# Changing a minibinder against a UPF0251 protein

The starting design was an 85-residue helical minibinder that laid its second and third helices against a largely helical face of its target, the UPF0251 protein SAMN02745220_03821 from Desulfocapsaceae. All structures and binding effects described here were computed rather than measured.

Target: MSPRPKKQRNCEGSFCGQAYKPTGTPLKDLKQIELHRDELEALRLCDSEGLTQEEAGARMGVSRGTIQRILTVARKKTSTSLARGYAIIFVSDEE

Starting design: PSDLSREEVLDLFADILESSEEFNDGGEPKYTFAEFLSVVDYFENPNDLFSLMYDTFDYYDDNPGASKEEVLAQGKQYLRDFLDQ

Computed backbone of the complex, before any changes:
């Protein structure tokens, strides 16, 4: 199974009420970058908690190489959102 | 909108991919953050950029005999096909 699930189309705002965004601009008026659960978890383990990619891989049940790919994308998503004033939308694989 | 030409965005995308895979042996990235953001600006929906990156990573996983050059060429082809839609 791919580590990135297919995007649910219409209703997958599961927990969509959770977003990080600039103040003063409604969410509907912002470009939105979707941050998946595994992306957030990799950021938390490696960049917040300081685990090595091997340790994070063990925690998440994936290889170190998979963590590296996820971190690469997740770091670019978050830095882009901050640099461009986009909203970060937390998305889930479930439901 | 981005000032990048089609060939420039393809080449920068390949540089971004190369720096995000194990073929990068700790070398300096071939692009700056400003160049990365120029690539982002080329997309109306930035999630399409990230999706193309993952498509290329999936290709790498599915083709373990492929060379670095073949994987990067495939990533550029995915972007080329996206732009031609």
């Amino acid at each position: 199974m791919s580590p990135r699930p297919k995007k649910q189309r219409n209703c997958e705002g599961s927990f969509c009420g959770q977003a990080y965004k600039p103040t003063g601009t409604p969410l509907k008026d912002l470009k939105q970058i979707e941050l998946h659960r595994d992306e957030l978890e990799a950021l938390r383990l490696c960049d917040s908690e300081g685990l090595t990619q091997e340790e994070a891989g063990a925690r998440m049940g994936v290889s170190r190489g998979t963590i590296q790919r996820i971190l690469t994308v997740a770091r670019k998503k978050t830095s882009t959102s901050l640099a461009r004033g986009y909203a970060i939308i937390f998305v889930s694989d479930e439901e | 909108p981005s000032d990048l030409s089609r060939e420039e965005v393809l080449d920068l995308f390949a540089d971004i991919l190369e720096s995000s895979e194990e073929f990068n042996d700790g070398g300096e990235p071939k692009y700056t953050f400003a160049e990365f953001l120029s690539v982002v600006d080329y997309f109306e929906n930035p999630n399409d950029l990230f999706s193309l990156m993952y498509d290329t990573f999936d290709y790498y996983d599915d083709n373990p005999g492929a060379s670095k050059e073949e994987v990067l060429a495939q990533g550029k082809q995915y972007l080329r096909d996206f732009l031609d839609q």

On the binder's third helix, F50 nestled among target I33, V73, K76 and K77, Y54 hydrogen-bonded to target R4 and E39, and N47 to the backbone of a target strand. The second helix covered the target from K76 to R84, while binder E21 and D61 both formed salt bridges with target R69.

## Round 1: F33->T + M53->L

Within the binder, F33->T + M53->L decreased predicted affinity. F33 had rested on target S79 and A83, and M53 on target K76. Neither replacement kept a steady contact, perhaps for lack of reach. The starting sequence remained the working design.

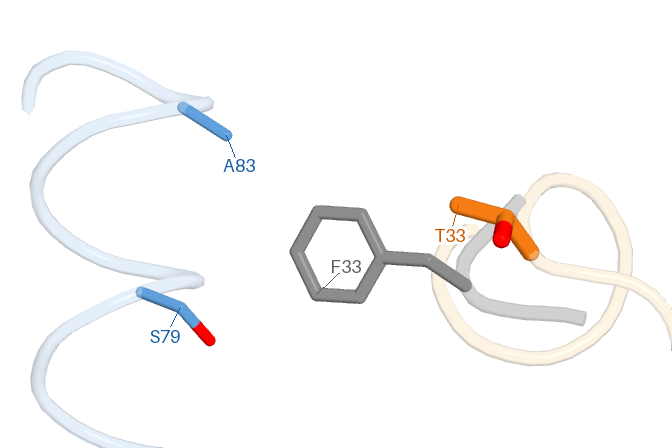
F33->T beside target S79 and A83, with the old side chain gray, the new one orange and target residues blue. The close-ups each come from a single predicted structure, whose polar contacts are dashed; the text counts only contacts that most of the models share.

## Round 2: I16->M + E21->D

Once I16->M + E21->D was introduced into the first helix, predicted binding became weaker, and the pair was dropped. Position 16 lost a faint touch on target K76. The shorter aspartate kept its charge but traded the salt bridge to target R69 for packing and a backbone hydrogen bond with target Q68.

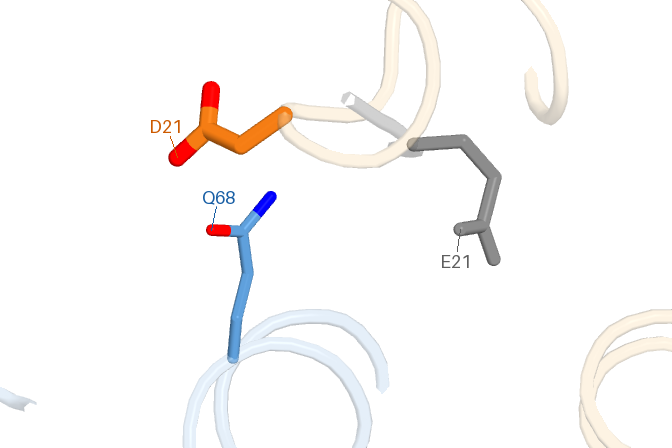
E21->D near target Q68, with the old binder laid onto the new pose.

## Round 3: D41->N + N47->D

In the D41->N + N47->D variant, the modelled hold on the target was far weaker, and no reliable pose emerged. Neutralizing D41 would remove its salt bridge to target R84. Aspartate at 47 cannot donate side-chain hydrogen bonds to the target strand and would sit near acidic target E34. Either could explain the loss.

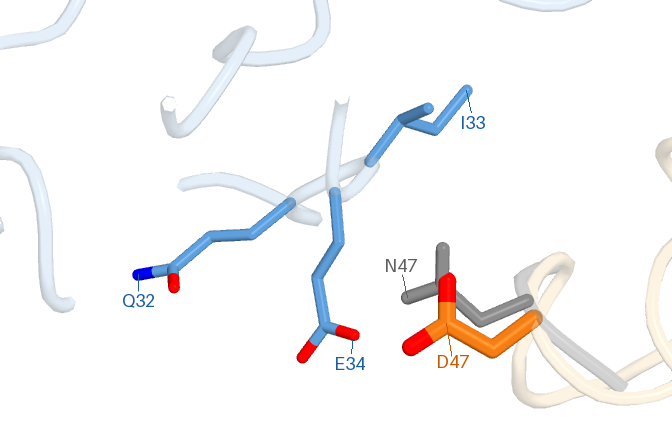
N47->D by target Q32, I33 and E34, with the variant laid onto the earlier pose.

## Round 4: E22->F + F33->L

The E22->F + F33->L variant was one to drop, predicted to bind worse. The new loop phenylalanine leaned on target R69, but leucine at 33 lost target S79 and A83. Like threonine, it seemed unable to replace the ring, though other contacts shifted too.

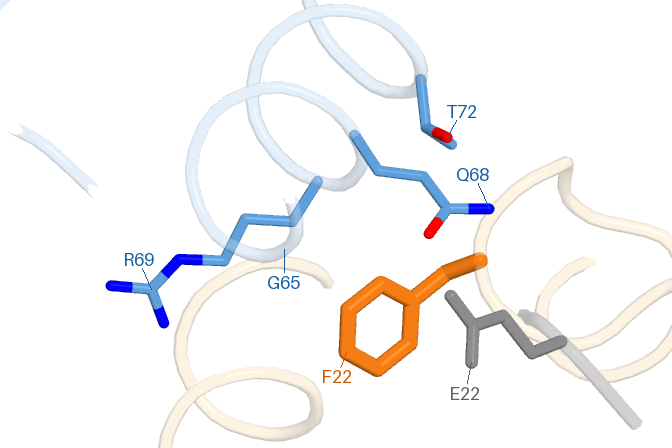
E22->F near target Q68, R69 and T72, with the old binder laid onto the new pose.

## Round 5: N47->K + F57->L

Binding was modelled for N47->K + F57->L, which hurt it badly and left the pose uncertain. Lysine probably fitted poorly where the compact asparagine had bonded to the backbone of target Q32 and E34. Leucine also removed a ring that had lain against target R69.

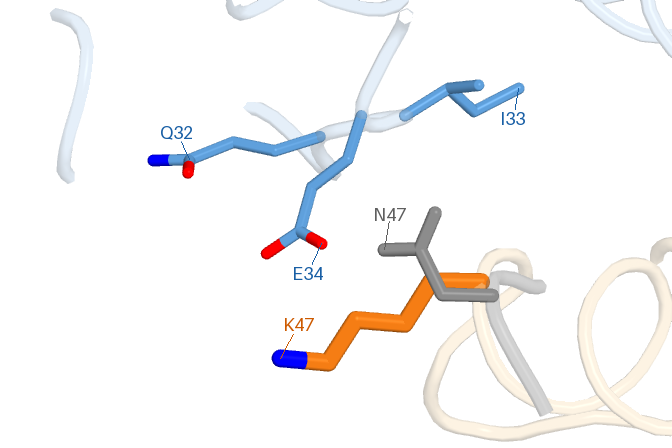
N47->K beside target Q32, I33 and E34.

## Round 6: F36->I + Y54->W

Together, F36->I + Y54->W sharply decreased predicted affinity, with no dependable pose. F36 had pressed against target K76, and Y54 had combined hydrogen bonding with packing against target R4 and V73. Tryptophan is bulkier and lacks tyrosine's hydroxyl, so it may not have suited that partly polar site.

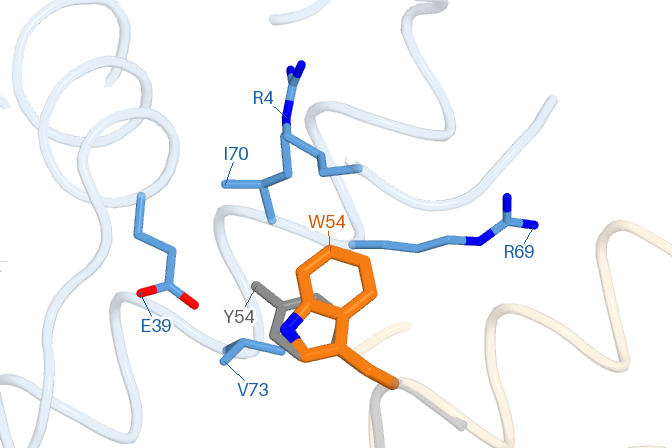
Y54->W among target R4, E39 and V73.

## Round 7: D15->Y + E22->D

With D15->Y + E22->D in place, predicted binding became neither tighter nor weaker. Position 15, on the first helix, still made no steady contact. D22 gained a salt bridge to target R69 without any net benefit, and the working design stayed as it was.

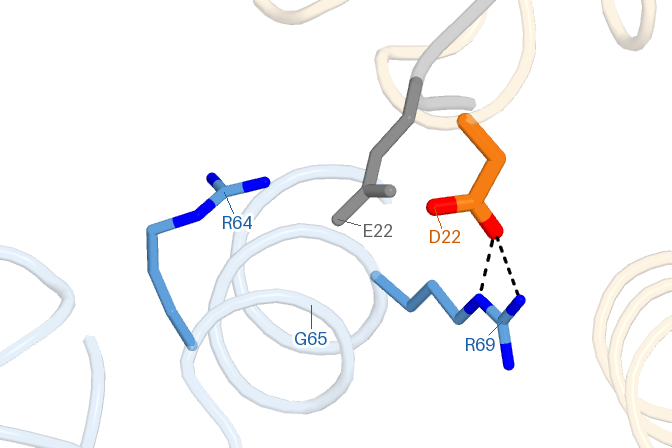
E22->D near target R64, G65 and R69.

## Round 8: E22->G + M53->F

In the E22->G + M53->F variant, the computed hold was stronger, making this the working design. The contacts did not explain why: G22 only grazed target Q68, and F53 gave up methionine's packing on target K76 for a light touch on target V73. A more flexible loop or better packing inside the binder might have contributed.

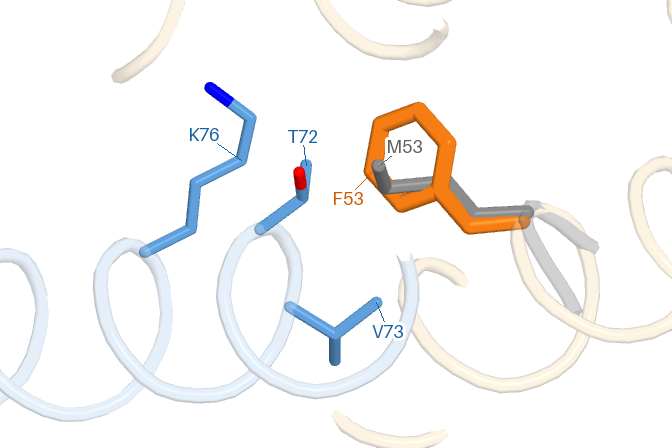
M53->F beside target T72, V73 and K76.

## Round 9: L37->E + P46->W

The L37->E + P46->W variant was discarded, with far worse predicted binding and no trustworthy pose. Glutamate put a charge where leucine had lain on target T80 and R84. At the start of the third helix, tryptophan may have crowded the spot that proline filled against target I33 and Y86.

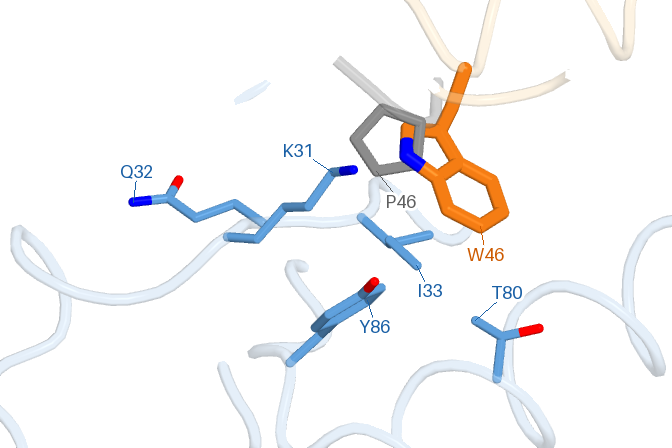
P46->W near target I33, T80 and Y86.

## Round 10: E44->Y + F57->N

When modelled, E44->Y + F57->N hurt binding severely. The contacts offered little explanation, since loop position 44 still brushed target K31 and N57 still met target R69. A small amide may have been a poor substitute for a broad ring against arginine.

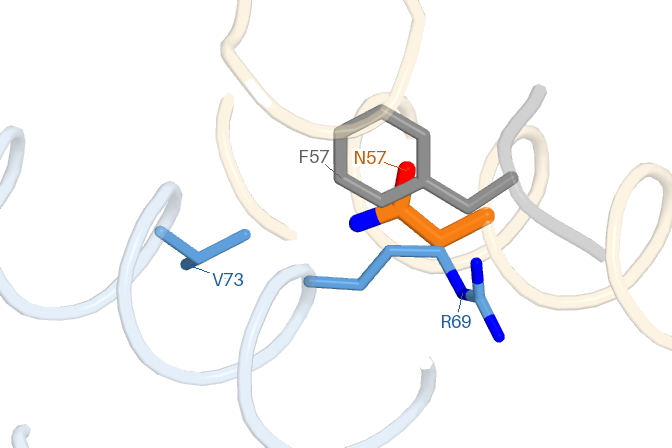
F57->N beside target R69 and V73.

## Round 11: D41->Q + F50->Q

Within the binder, D41->Q + F50->Q greatly decreased expected affinity, and the pose became unreliable. F50 had occupied a greasy patch formed by target I33 and V73 and, presumably, the hydrocarbon stems of K76 and K77. Polar glutamine probably suited it poorly, although the charge pairing with target R84 was removed too.

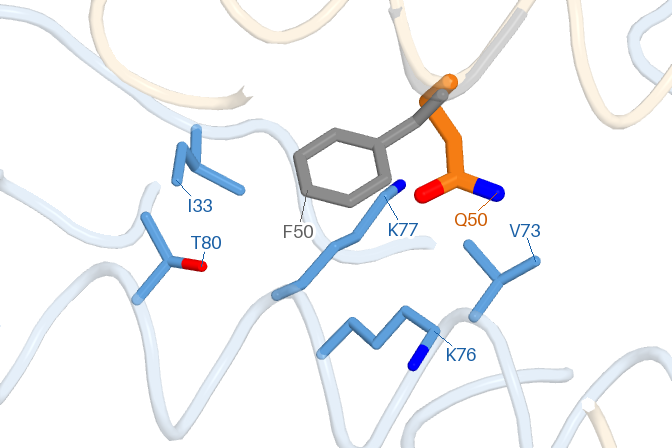
F50->Q among target I33, V73, K76 and K77, with the variant laid onto the earlier pose.

## Round 12: V9->L + S20->M

Once V9->L + S20->M entered the first helix, predicted binding became tighter, and both changes joined the working design. Serine had only skimmed target T72, whereas methionine settled against both T72 and V73. That longer nonpolar reach was a plausible cause, though L9, with no steady target contact, could have helped indirectly.

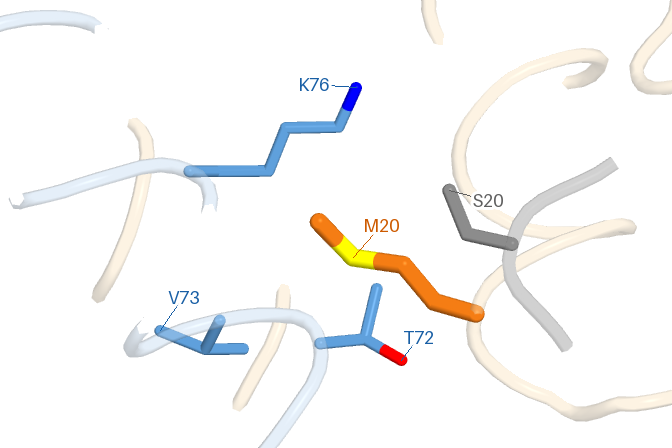
S20->M beside target T72, V73 and K76.

## Round 13: L52->Y + D61->E

In the L52->Y + D61->E variant, the predicted hold was weaker, so neither third-helix change was kept. Y52 gained a contact with target P3 and E61 preserved the salt bridge to target R69, leaving the loss unexplained.

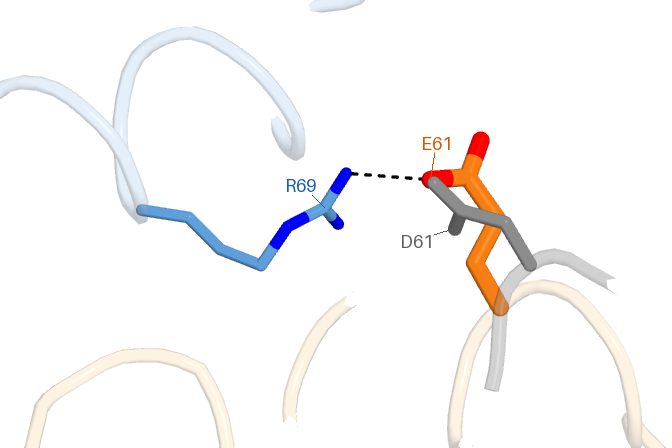
D61->E beside target R69.

## Round 14: N45->T + D61->Q

The N45->T + D61->Q variant was set aside, computed to bind worse. Loop position 45 lost a marginal contact with target Q32. Neutral Q61 exchanged the salt bridge to target R69 for a hydrogen bond to the backbone of target M1, probably a poor trade.

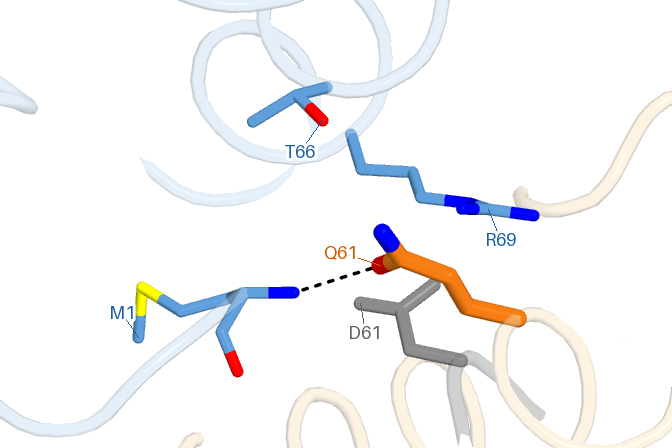
D61->Q with target M1, T66 and R69.

## Round 15: F33->Q + S51->D

Binding was computed for F33->Q + S51->D, which hurt it. Position 51 made no steady contact either way. Q33 left target S79 and A83 to hydrogen-bond with target K76, while binder Y31 lost its own bond to that lysine. Again, the ring's packing appeared hard to replace.

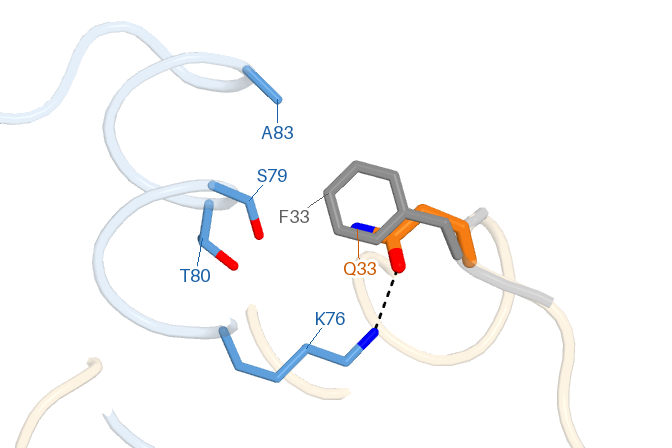
F33->Q near target K76, S79 and A83.

## Round 16: V40->L + F57->W

The V40->L + F57->W pair steeply decreased predicted affinity. W57 still lay on target R69 and V73, but L40 scarcely met target T80, where valine had fitted closely. Binder F33, L37 and P46 each lost a contact, suggesting that added bulk disturbed the fit.

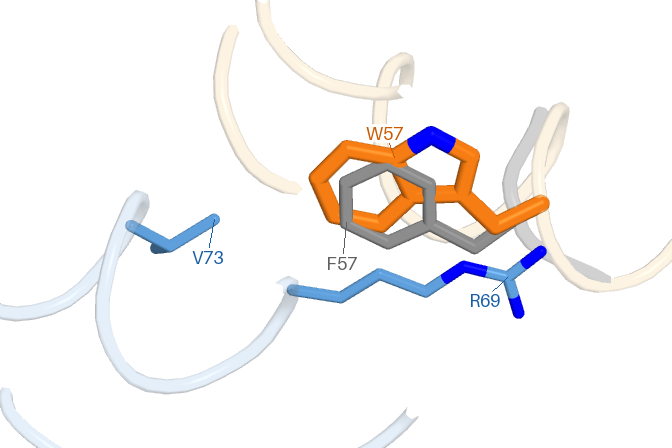
F57->W beside target R69 and V73.

## Round 17: E21->L + R80->E

With E21->L + R80->E introduced, modelled binding became tighter, and the working design took both changes. The contacts gave no clear reason. L21 surrendered the salt bridge to target R69, and E80, on the fourth helix, had no steady target contact. Elsewhere, binder F50 regained target I33, while binder Y31 lost its hydrogen bond to target K76.

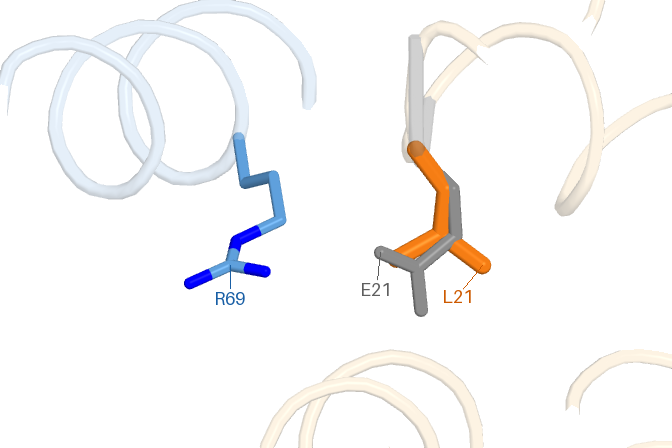
E21->L near target R69.

## Round 18: L37->F + Y54->A

In the L37->F + Y54->A variant, the predicted hold was far weaker, and the pose shifted. Tiny alanine lost tyrosine's packing on target R4 and V73 and its hydrogen bond to target E39. F37 kept target R84 but lost T80, so both changes may have contributed.

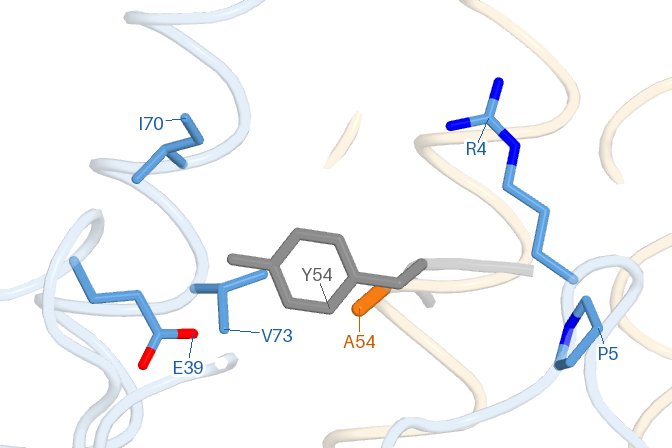
Y54->A among target R4, E39 and V73.

## Round 19: N24->D + A34->S

The N24->D + A34->S variant brought no predicted gain or loss and was not kept. Neither loop position 24 nor second-helix position 34 engaged the target steadily, before or after.

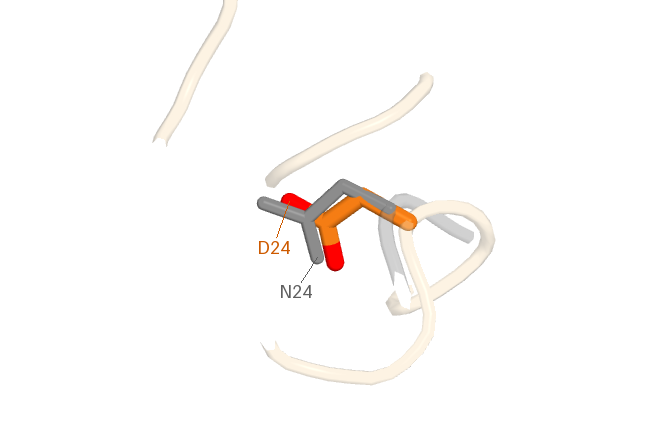
N24->D, with no target residue close enough to draw.

## The final design

The best design came from round 17 and carried V9->L + S20->M + E21->L + E22->G + M53->F + R80->E. It was predicted to bind far better than the start, with a confidently modelled interface.

Final design: PSDLSREELLDLFADILESMLGFNDGGEPKYTFAEFLSVVDYFENPNDLFSLFYDTFDYYDDNPGASKEEVLAQGKQYLEDFLDQ

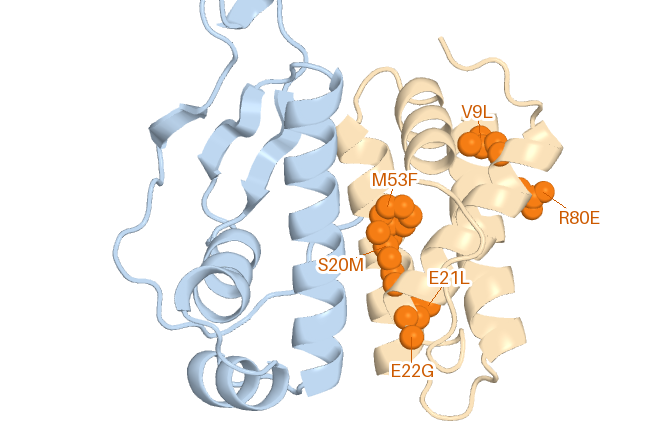
The final complex, with the target pale blue, the binder pale orange and side chains that differ from the start as orange spheres.

## What this target wants

The predictions favored an aromatic third helix: F50 against target I33 and V73, Y54 linking target R4, E39 and V73, and F57 on target R69 and V73. Compact P46 and hydrogen-bonding N47 suited the target's strand. On the second helix, nonpolar F33, F36, L37 and V40 covered the target from K76 to R84, while aspartates at binder positions 41 and 61 paired with target R84 and R69.

Predicted gains came around that core, including a long nonpolar side chain at binder position 20, and the salt bridge from position 21 was dispensable. Because changes came in pairs, individual roles remain inferences. Still, the predictions argued against shrinking the core rings or making them polar, adding bulk at binder positions 40, 46, 54 or 57, charging position 47, or replacing either arginine-facing aspartate.